Target, UPF0200 protein HWN65_05935 from a Candidatus Helarchaeota archaeon: MDNLKKIQKTGIGVVGLPGSGKSIVSEVAKELGIPTIVMGDVIRQTCIDRGLEINSENVGTVMVKIREEEGMNIVAKRTLPKLSEIEKSVVIIDGLRSFEEVELFRKHLNKFFIVAIHASPRTRYARIRKRSRFDDSKNLKVIQERDFREINAGIAKIIALADVMFVNEGRINPLKRRISKILRLIKENKWR

Starting design, a 63-residue minibinder: MSEDEEDIELDELEPSALKRFRKQLEKLEKSAKNKKMSKSEIAKEFNNISAKVARLYLKKKKR

Co-folded model of the target and the binder:
Amino acid sequence: MDNLKKIQKTGIGVVGLPGSGKSIVSEVAKELGIPTIVMGDVIRQTCIDRGLEINSENVGTVMVKIREEEGMNIVAKRTLPKLSEIEKSVVIIDGLRSFEEVELFRKHLNKFFIVAIHASPRTRYARIRKRSRFDDSKNLKVIQERDFREINAGIAKIIALADVMFVNEGRINPLKRRISKILRLIKENKWR
Amino acid sequence: MSEDEEDIELDELEPSALKRFRKQLEKLEKSAKNKKMSKSEIAKEFNNISAKVARLYLKKKKR
């Protein structure tokens, strides 16, 4: 029954396009003792269950297949029980890829916040190139094609509905302090 | 005068920036349907909006 009882936990979904710097939120969360559930672990476990090697091709294929077979929220559905294995009441949920997953968490959790990390495409592409050894012209097309695919797949809608957005264009320490303030308030059940 | 006081920014990402971003994305969604925009055109416009939001945010942090 959809309205019987919500899980008495607060979930913090973290979203951002490639190169936005989502890892900063995970780093601050770790410092605050806020555990993280990685939704991709559900997909990796499905690979193991099917006797497949864990690699990017198999993970991607399984992700597409189970979503086609069981719906766009299947990874979130399988993540919900894992929340009961965590003793902490506030949890980062990493790996949101569809709005249907957001809807499921909001339906079943006592509280669910979406935290977006935002940066301009220019900044994001520069960061991606710096981490990879690519020539400029070839890497830019590949980076843009991946970015356009992510924008159209569902992350853009999640970003648009974020409860808070952190702009990662400036210095790292002020950004970390702003993130820490919000995560601490959420942990203490004092934000919104 | 202390330079540390000028660097302190304690706000979360501004709610007004999120509202602006959301409104512009809603407008893009309607425009994409009316003009039958390609996925490439939609993604380019999303990124244009993203750049504008980032620039406005950075301007608000200046004096």

The binder lays two helices against the target. Helix 1 meets a largely nonpolar stretch from target Ile159 to Val167, while helix 2 runs from target Phe148, Ile151 and Asn152 past His118 and Pro121 to Glu169. All structures and outcomes here come from computation, and none was measured in an experiment. Each variant is compared with the incumbent, the best design so far.

What does Lys39Trp do in binder helix 2?

It is predicted to impair binding. Lys39 rests against target Asn152 and hydrogen-bonds to it through the binder backbone. The variant cannot be placed reliably on the target, perhaps because a rigid indole fits this polar spot less well than a flexible lysine.

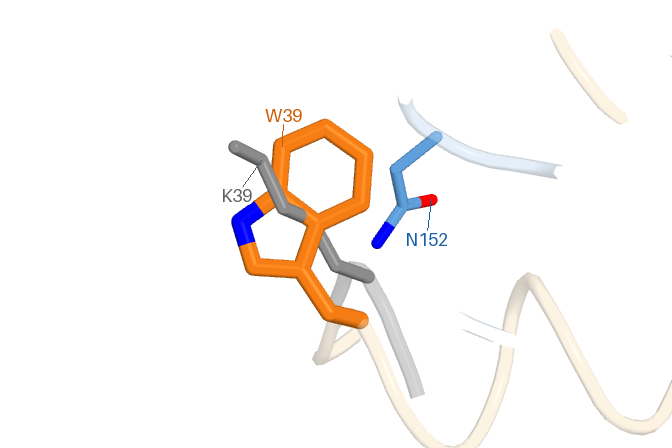
Lys39Trp near target Asn152, with the old side chain gray, the new one orange and target residues blue. Only one of the repeated predictions is pictured each time, with dashes for its possible hydrogen bonds; the discussion ignores those that don't recur across predictions.

How does Glu9Gln + Phe46Leu fare?

The predicted effect is strongly negative, and no dependable binding arrangement emerges. Binder Glu9 only grazes target Pro174, whereas Phe46 nestles against target Leu17, Ile151 and Ala156. Leucine may underfill that hydrophobic patch, although the two substitutions are not tested apart.

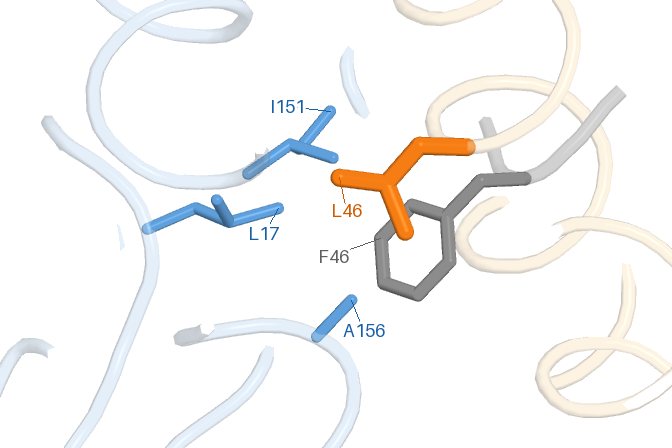
Phe46Leu with target Leu17, Ile151 and Ala156.

What follows from Lys39Pro + Ser50Pro?

This variant is expected to be a much weaker binder. Both original residues make backbone hydrogen bonds, Lys39 to target Asn152 and Ser50 to target His118. Proline lacks an amide hydrogen and tends to bend helices, so distortion of helix 2 could explain why the complex becomes uncertain.

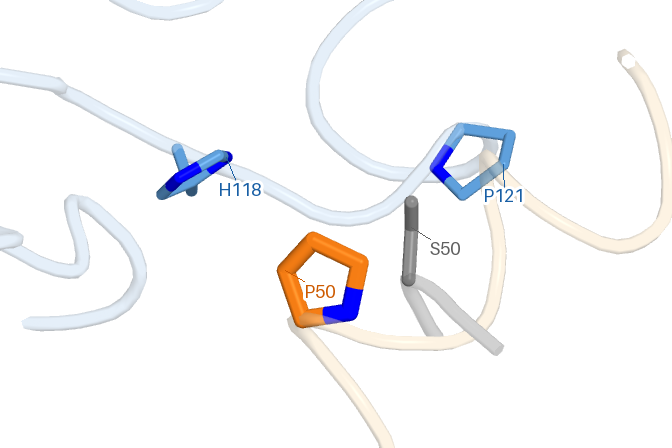
Ser50Pro with target His118 and Pro121.

What about Arg22Asp in binder helix 1?

It is predicted to impair binding severely, leaving no trustworthy placement. Arg22 hydrogen-bonds to the backbone of target Ala160. Aspartate is shorter and cannot donate to a carbonyl, so it probably fails to replace that link.

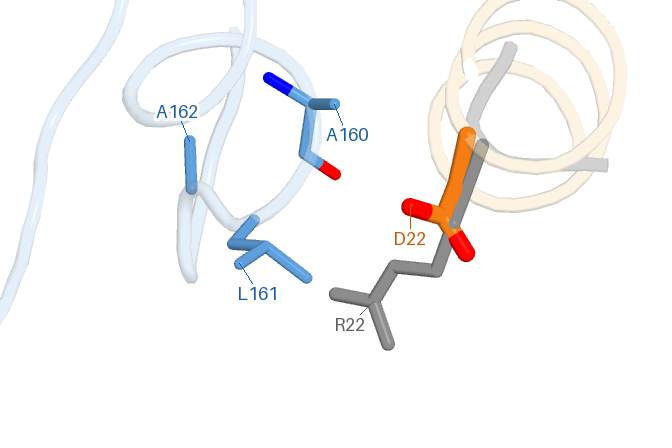
Arg22Asp with target Ala160, Leu161 and Ala162.

Does Asp7Gln make a difference?

Predicted binding is essentially unchanged. Neither side chain keeps a lasting contact with the target from this helix 1 position. Binder Glu12 and Leu13 lose touch with target Val164 and Val167, respectively, at no evident cost.

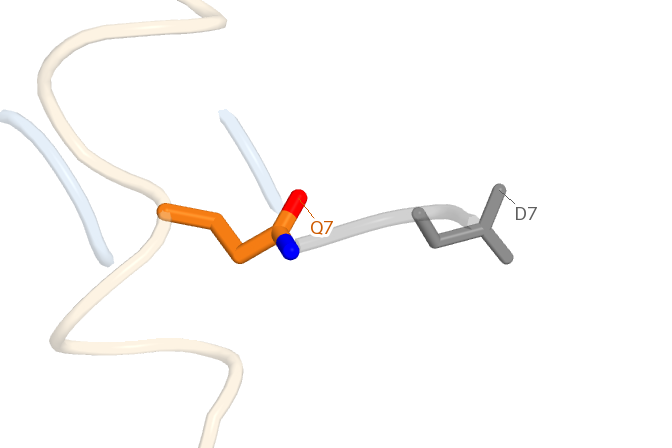
Asp7Gln, with the old binder laid onto the new pose and no target residue close enough to draw.

And Lys61Asp, near the binder's C-terminus?

The predicted effect is neutral. Neither residue engages the target steadily, which may be why the charge reversal is tolerated. Elsewhere, binder Glu12 leaves target Val164 and Phe166, and Leu13 loses its backbone hydrogen bond with target Met165.

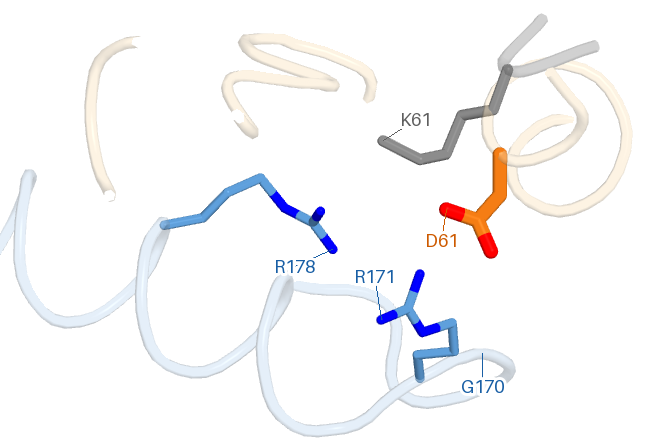
Lys61Asp with target Gly170, Arg171 and Arg178.

What happens with Ser50Gln?

A weaker binder is expected, and its position on the target is uncertain. Glutamine could in principle keep the backbone hydrogen bond that Ser50 makes to target His118, so crowding by the longer side chain is the likelier cause. The starting design remains the incumbent.

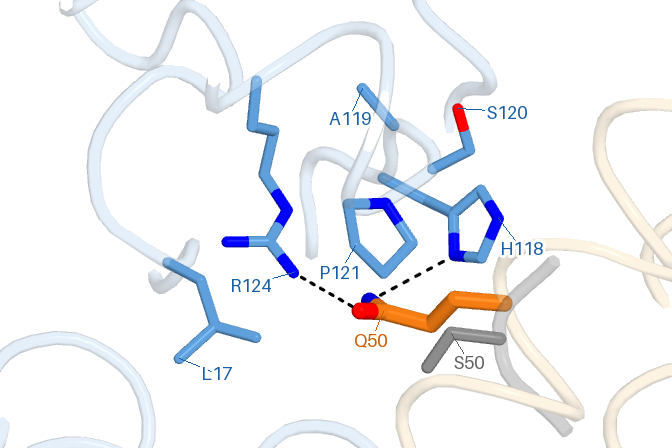
Ser50Gln with target His118, Ser120, Pro121 and Arg124.

How does Ala54Ser compare, one helical turn along?

It is predicted to improve binding and becomes the incumbent. Ala54 simply sits against target Ser120 and Glu169. Serine stays against Glu169 and hydrogen-bonds to it, to target His118 and to the backbone of Ser120. A hydroxyl appears to satisfy this polar pocket while adding little bulk.

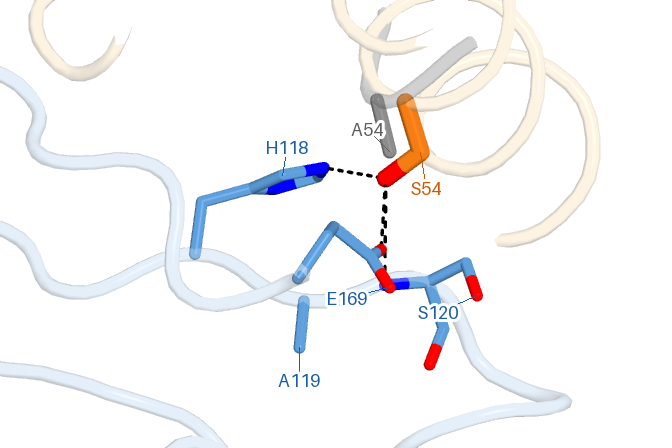
Ala54Ser with target His118, Ser120 and Glu169.

What comes of Phe46Tyr + Asn47Asp?

The predicted effect is sharply negative, with no reliable model of the complex. Binder Phe46 occupies the hydrophobic patch, and Asn47 touches target Pro121 while hydrogen-bonding to Arg124 and Asp147. Aspartate could be repelled by Asp147, but this pair alone cannot show which substitution is responsible.

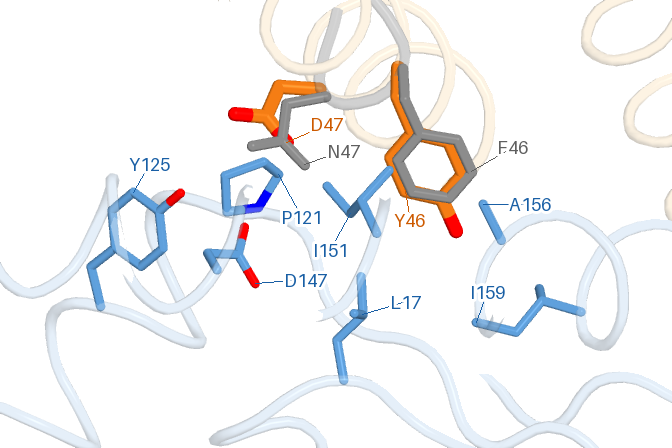
Phe46Tyr + Asn47Asp with target Leu17, Pro121, Asp147, Ile151 and Ala156.

What does Glu14Asp + Leu25Val bring to helix 1?

This variant is expected to be a stronger binder, and both substitutions are carried forward. Binder position 14 has no persistent target contact before or after, and Val25 meets target Ala160 as leucine did. Binder Phe21 now also reaches Ala160, and Arg22 touches target Leu161. The helix may settle closer, but neither substitution can be credited alone.

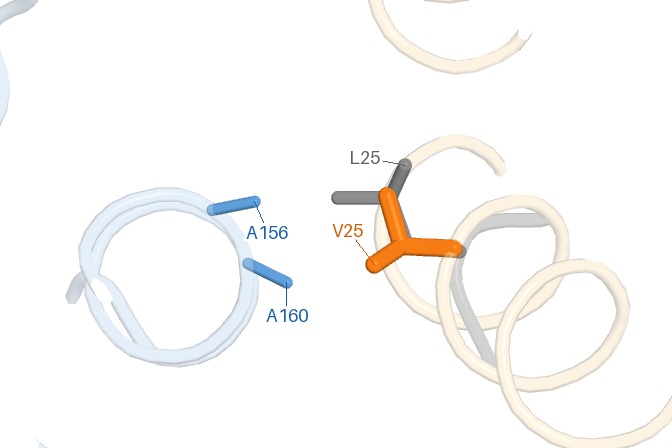
Leu25Val with target Ala156 and Ala160.

How does Leu18His + Phe46Tyr turn out?

The predicted effect is positive, and the pair joins the incumbent. Binder Leu18 lies against target Val164 and Met165. Histidine keeps those contacts, adds Ala162 and hydrogen-bonds to the backbone of Ile159 and Ala160, plausibly because its ring offers both a flat face and polar nitrogens. Tyr46 retains phenylalanine's partners, target Leu17, Ile151 and Ala156.

The binder also shifts. Its Glu6 touches target Pro174 and forms a salt bridge with Arg177, and its Leu10 meets target Arg178, while binder Glu12, Ser40 and Tyr57 each give up contact with a former partner. The gain belongs to the pair, though tyrosine's acceptance here points suspicion at Asn47Asp in the earlier combination.

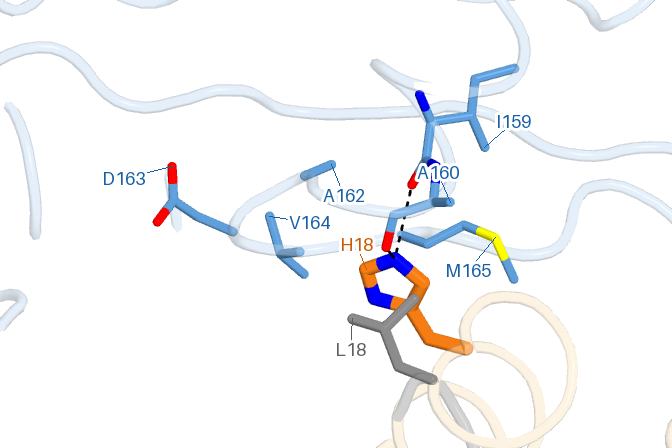
Leu18His with target Ile159, Ala160, Ala162, Val164 and Met165.

What is the effect of Glu3Asp + Asn47Leu?

Binding is predicted to stay about the same. Binder Glu3 has a salt bridge with target Arg177 that the shorter aspartate loses. Leu47 gives up the hydrogen bonds to target Arg124 and Asp147 but lies against Pro121, Phe148 and Ile151, so hydrophobic contact may compensate. The backbone hydrogen bond from binder Lys39 to target Asn152 also disappears. Neither substitution is kept.

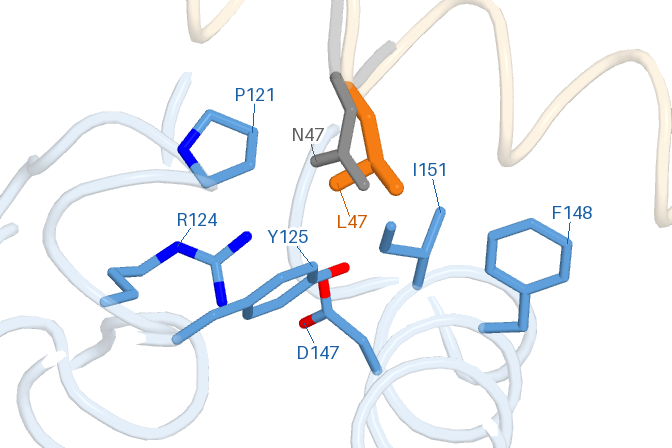
Asn47Leu with target Pro121, Arg124, Asp147, Phe148 and Ile151.

Does Ala51Thr change the picture?

No appreciable change in binding is predicted, so the incumbent stands. Binder Ala51 sits against target Pro121, whereas threonine only brushes Ser120 and Pro121, and binder Val53 loses contact with target His118. The extra bulk seems to add nothing.

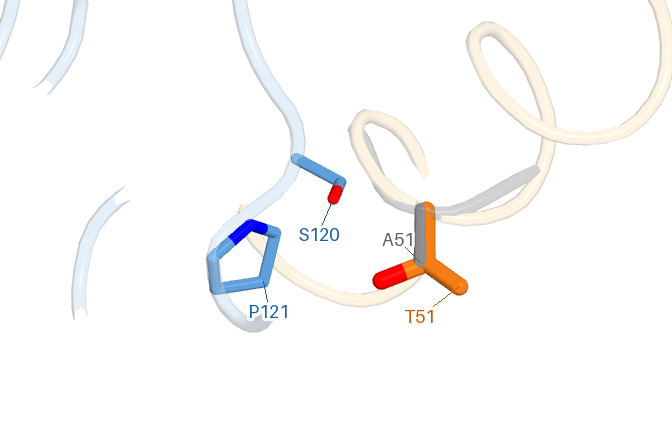
Ala51Thr with target Ser120 and Pro121.

Where does Asn47Asp + Tyr57Trp lead?

The pair is predicted to impair binding and is dropped. Asp47 still touches target Pro121 and forms a salt bridge with Arg124, but faces the like charge of Asp147, where asparagine made a hydrogen bond. Trp57 keeps tyrosine's contact with target Val167 and adds Glu169. In helix 1, binder Asp11 and Glu12 gain contacts, while Glu6 and Leu10 lose theirs with target Pro174, Arg177 and Arg178. Repulsion would fit both Asp47 variants, though neither isolates it.

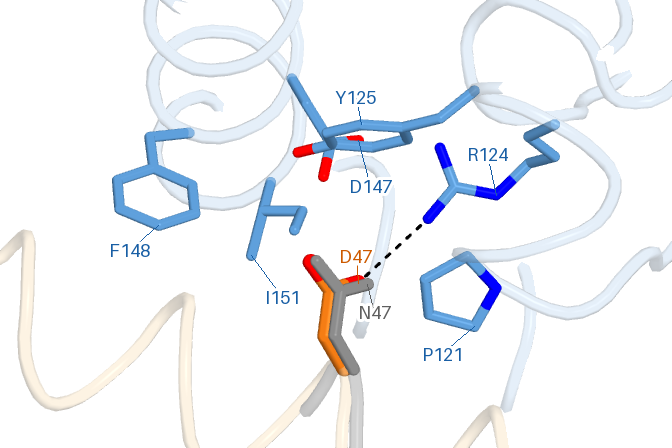
Asn47Asp with target Pro121, Arg124 and Asp147.

What does Asp11Glu do?

It is expected to bind about as well as the incumbent and is not adopted. Binder Asp11 forms salt bridges with target Arg178 and Lys181, and glutamate keeps only the latter. Either acid seems adequate beside this basic helix.

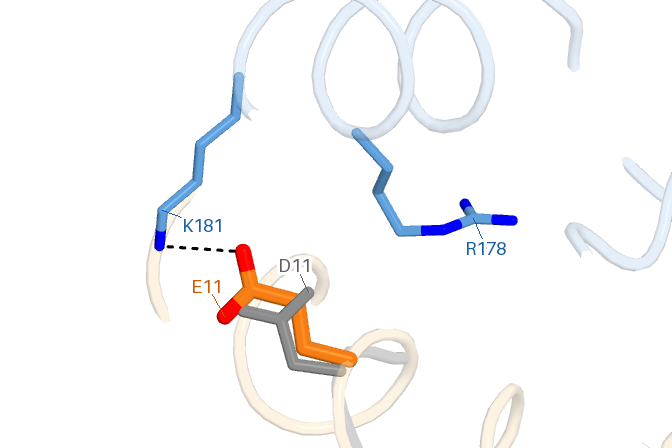
Asp11Glu with target Arg178 and Lys181.

The best design overall carries Glu14Asp + Leu18His + Leu25Val + Phe46Tyr + Ala54Ser and is predicted to bind far more strongly than the start, with a confidently modelled interface.

Final sequence: MSEDEEDIELDELDPSAHKRFRKQVEKLEKSAKNKKMSKSEIAKEYNNISAKVSRLYLKKKKR

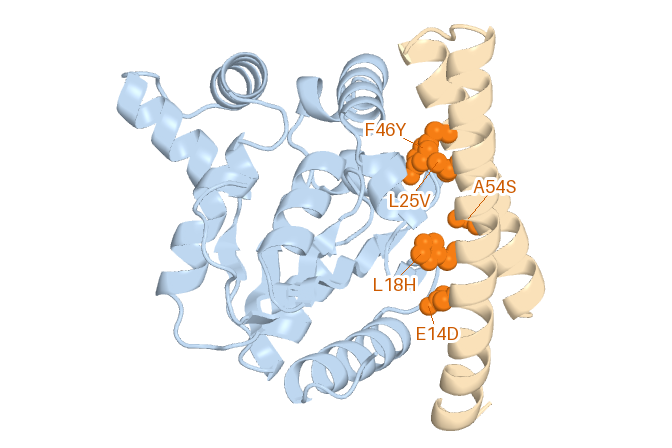
The final complex, with the target pale blue, the binder pale orange and side chains that differ from the start as orange spheres.

On helix 1, the predictions favor acidic binder residues at positions 3, 6, 7, 11 and 14, facing target Arg177, Arg178 and Lys181, although individual salt bridges appear dispensable. Further along, binder His18 and Arg22 supply hydrogen bonds to the target backbone around Ala160, with Phe21 and Val25 providing nonpolar contact.

On helix 2, they favor an aromatic ring at binder position 46 against target Leu17, Ile151 and Ala156, an uncharged residue such as asparagine or leucine at 47, and small serines at 50 and 54 near target His118. They disfavor aspartate at 22, tryptophan at 39 and glutamine at 50. On evidence from paired substitutions only, they also argue against prolines in helix 2, leucine at 46 and a negative charge at 47 beside target Asp147.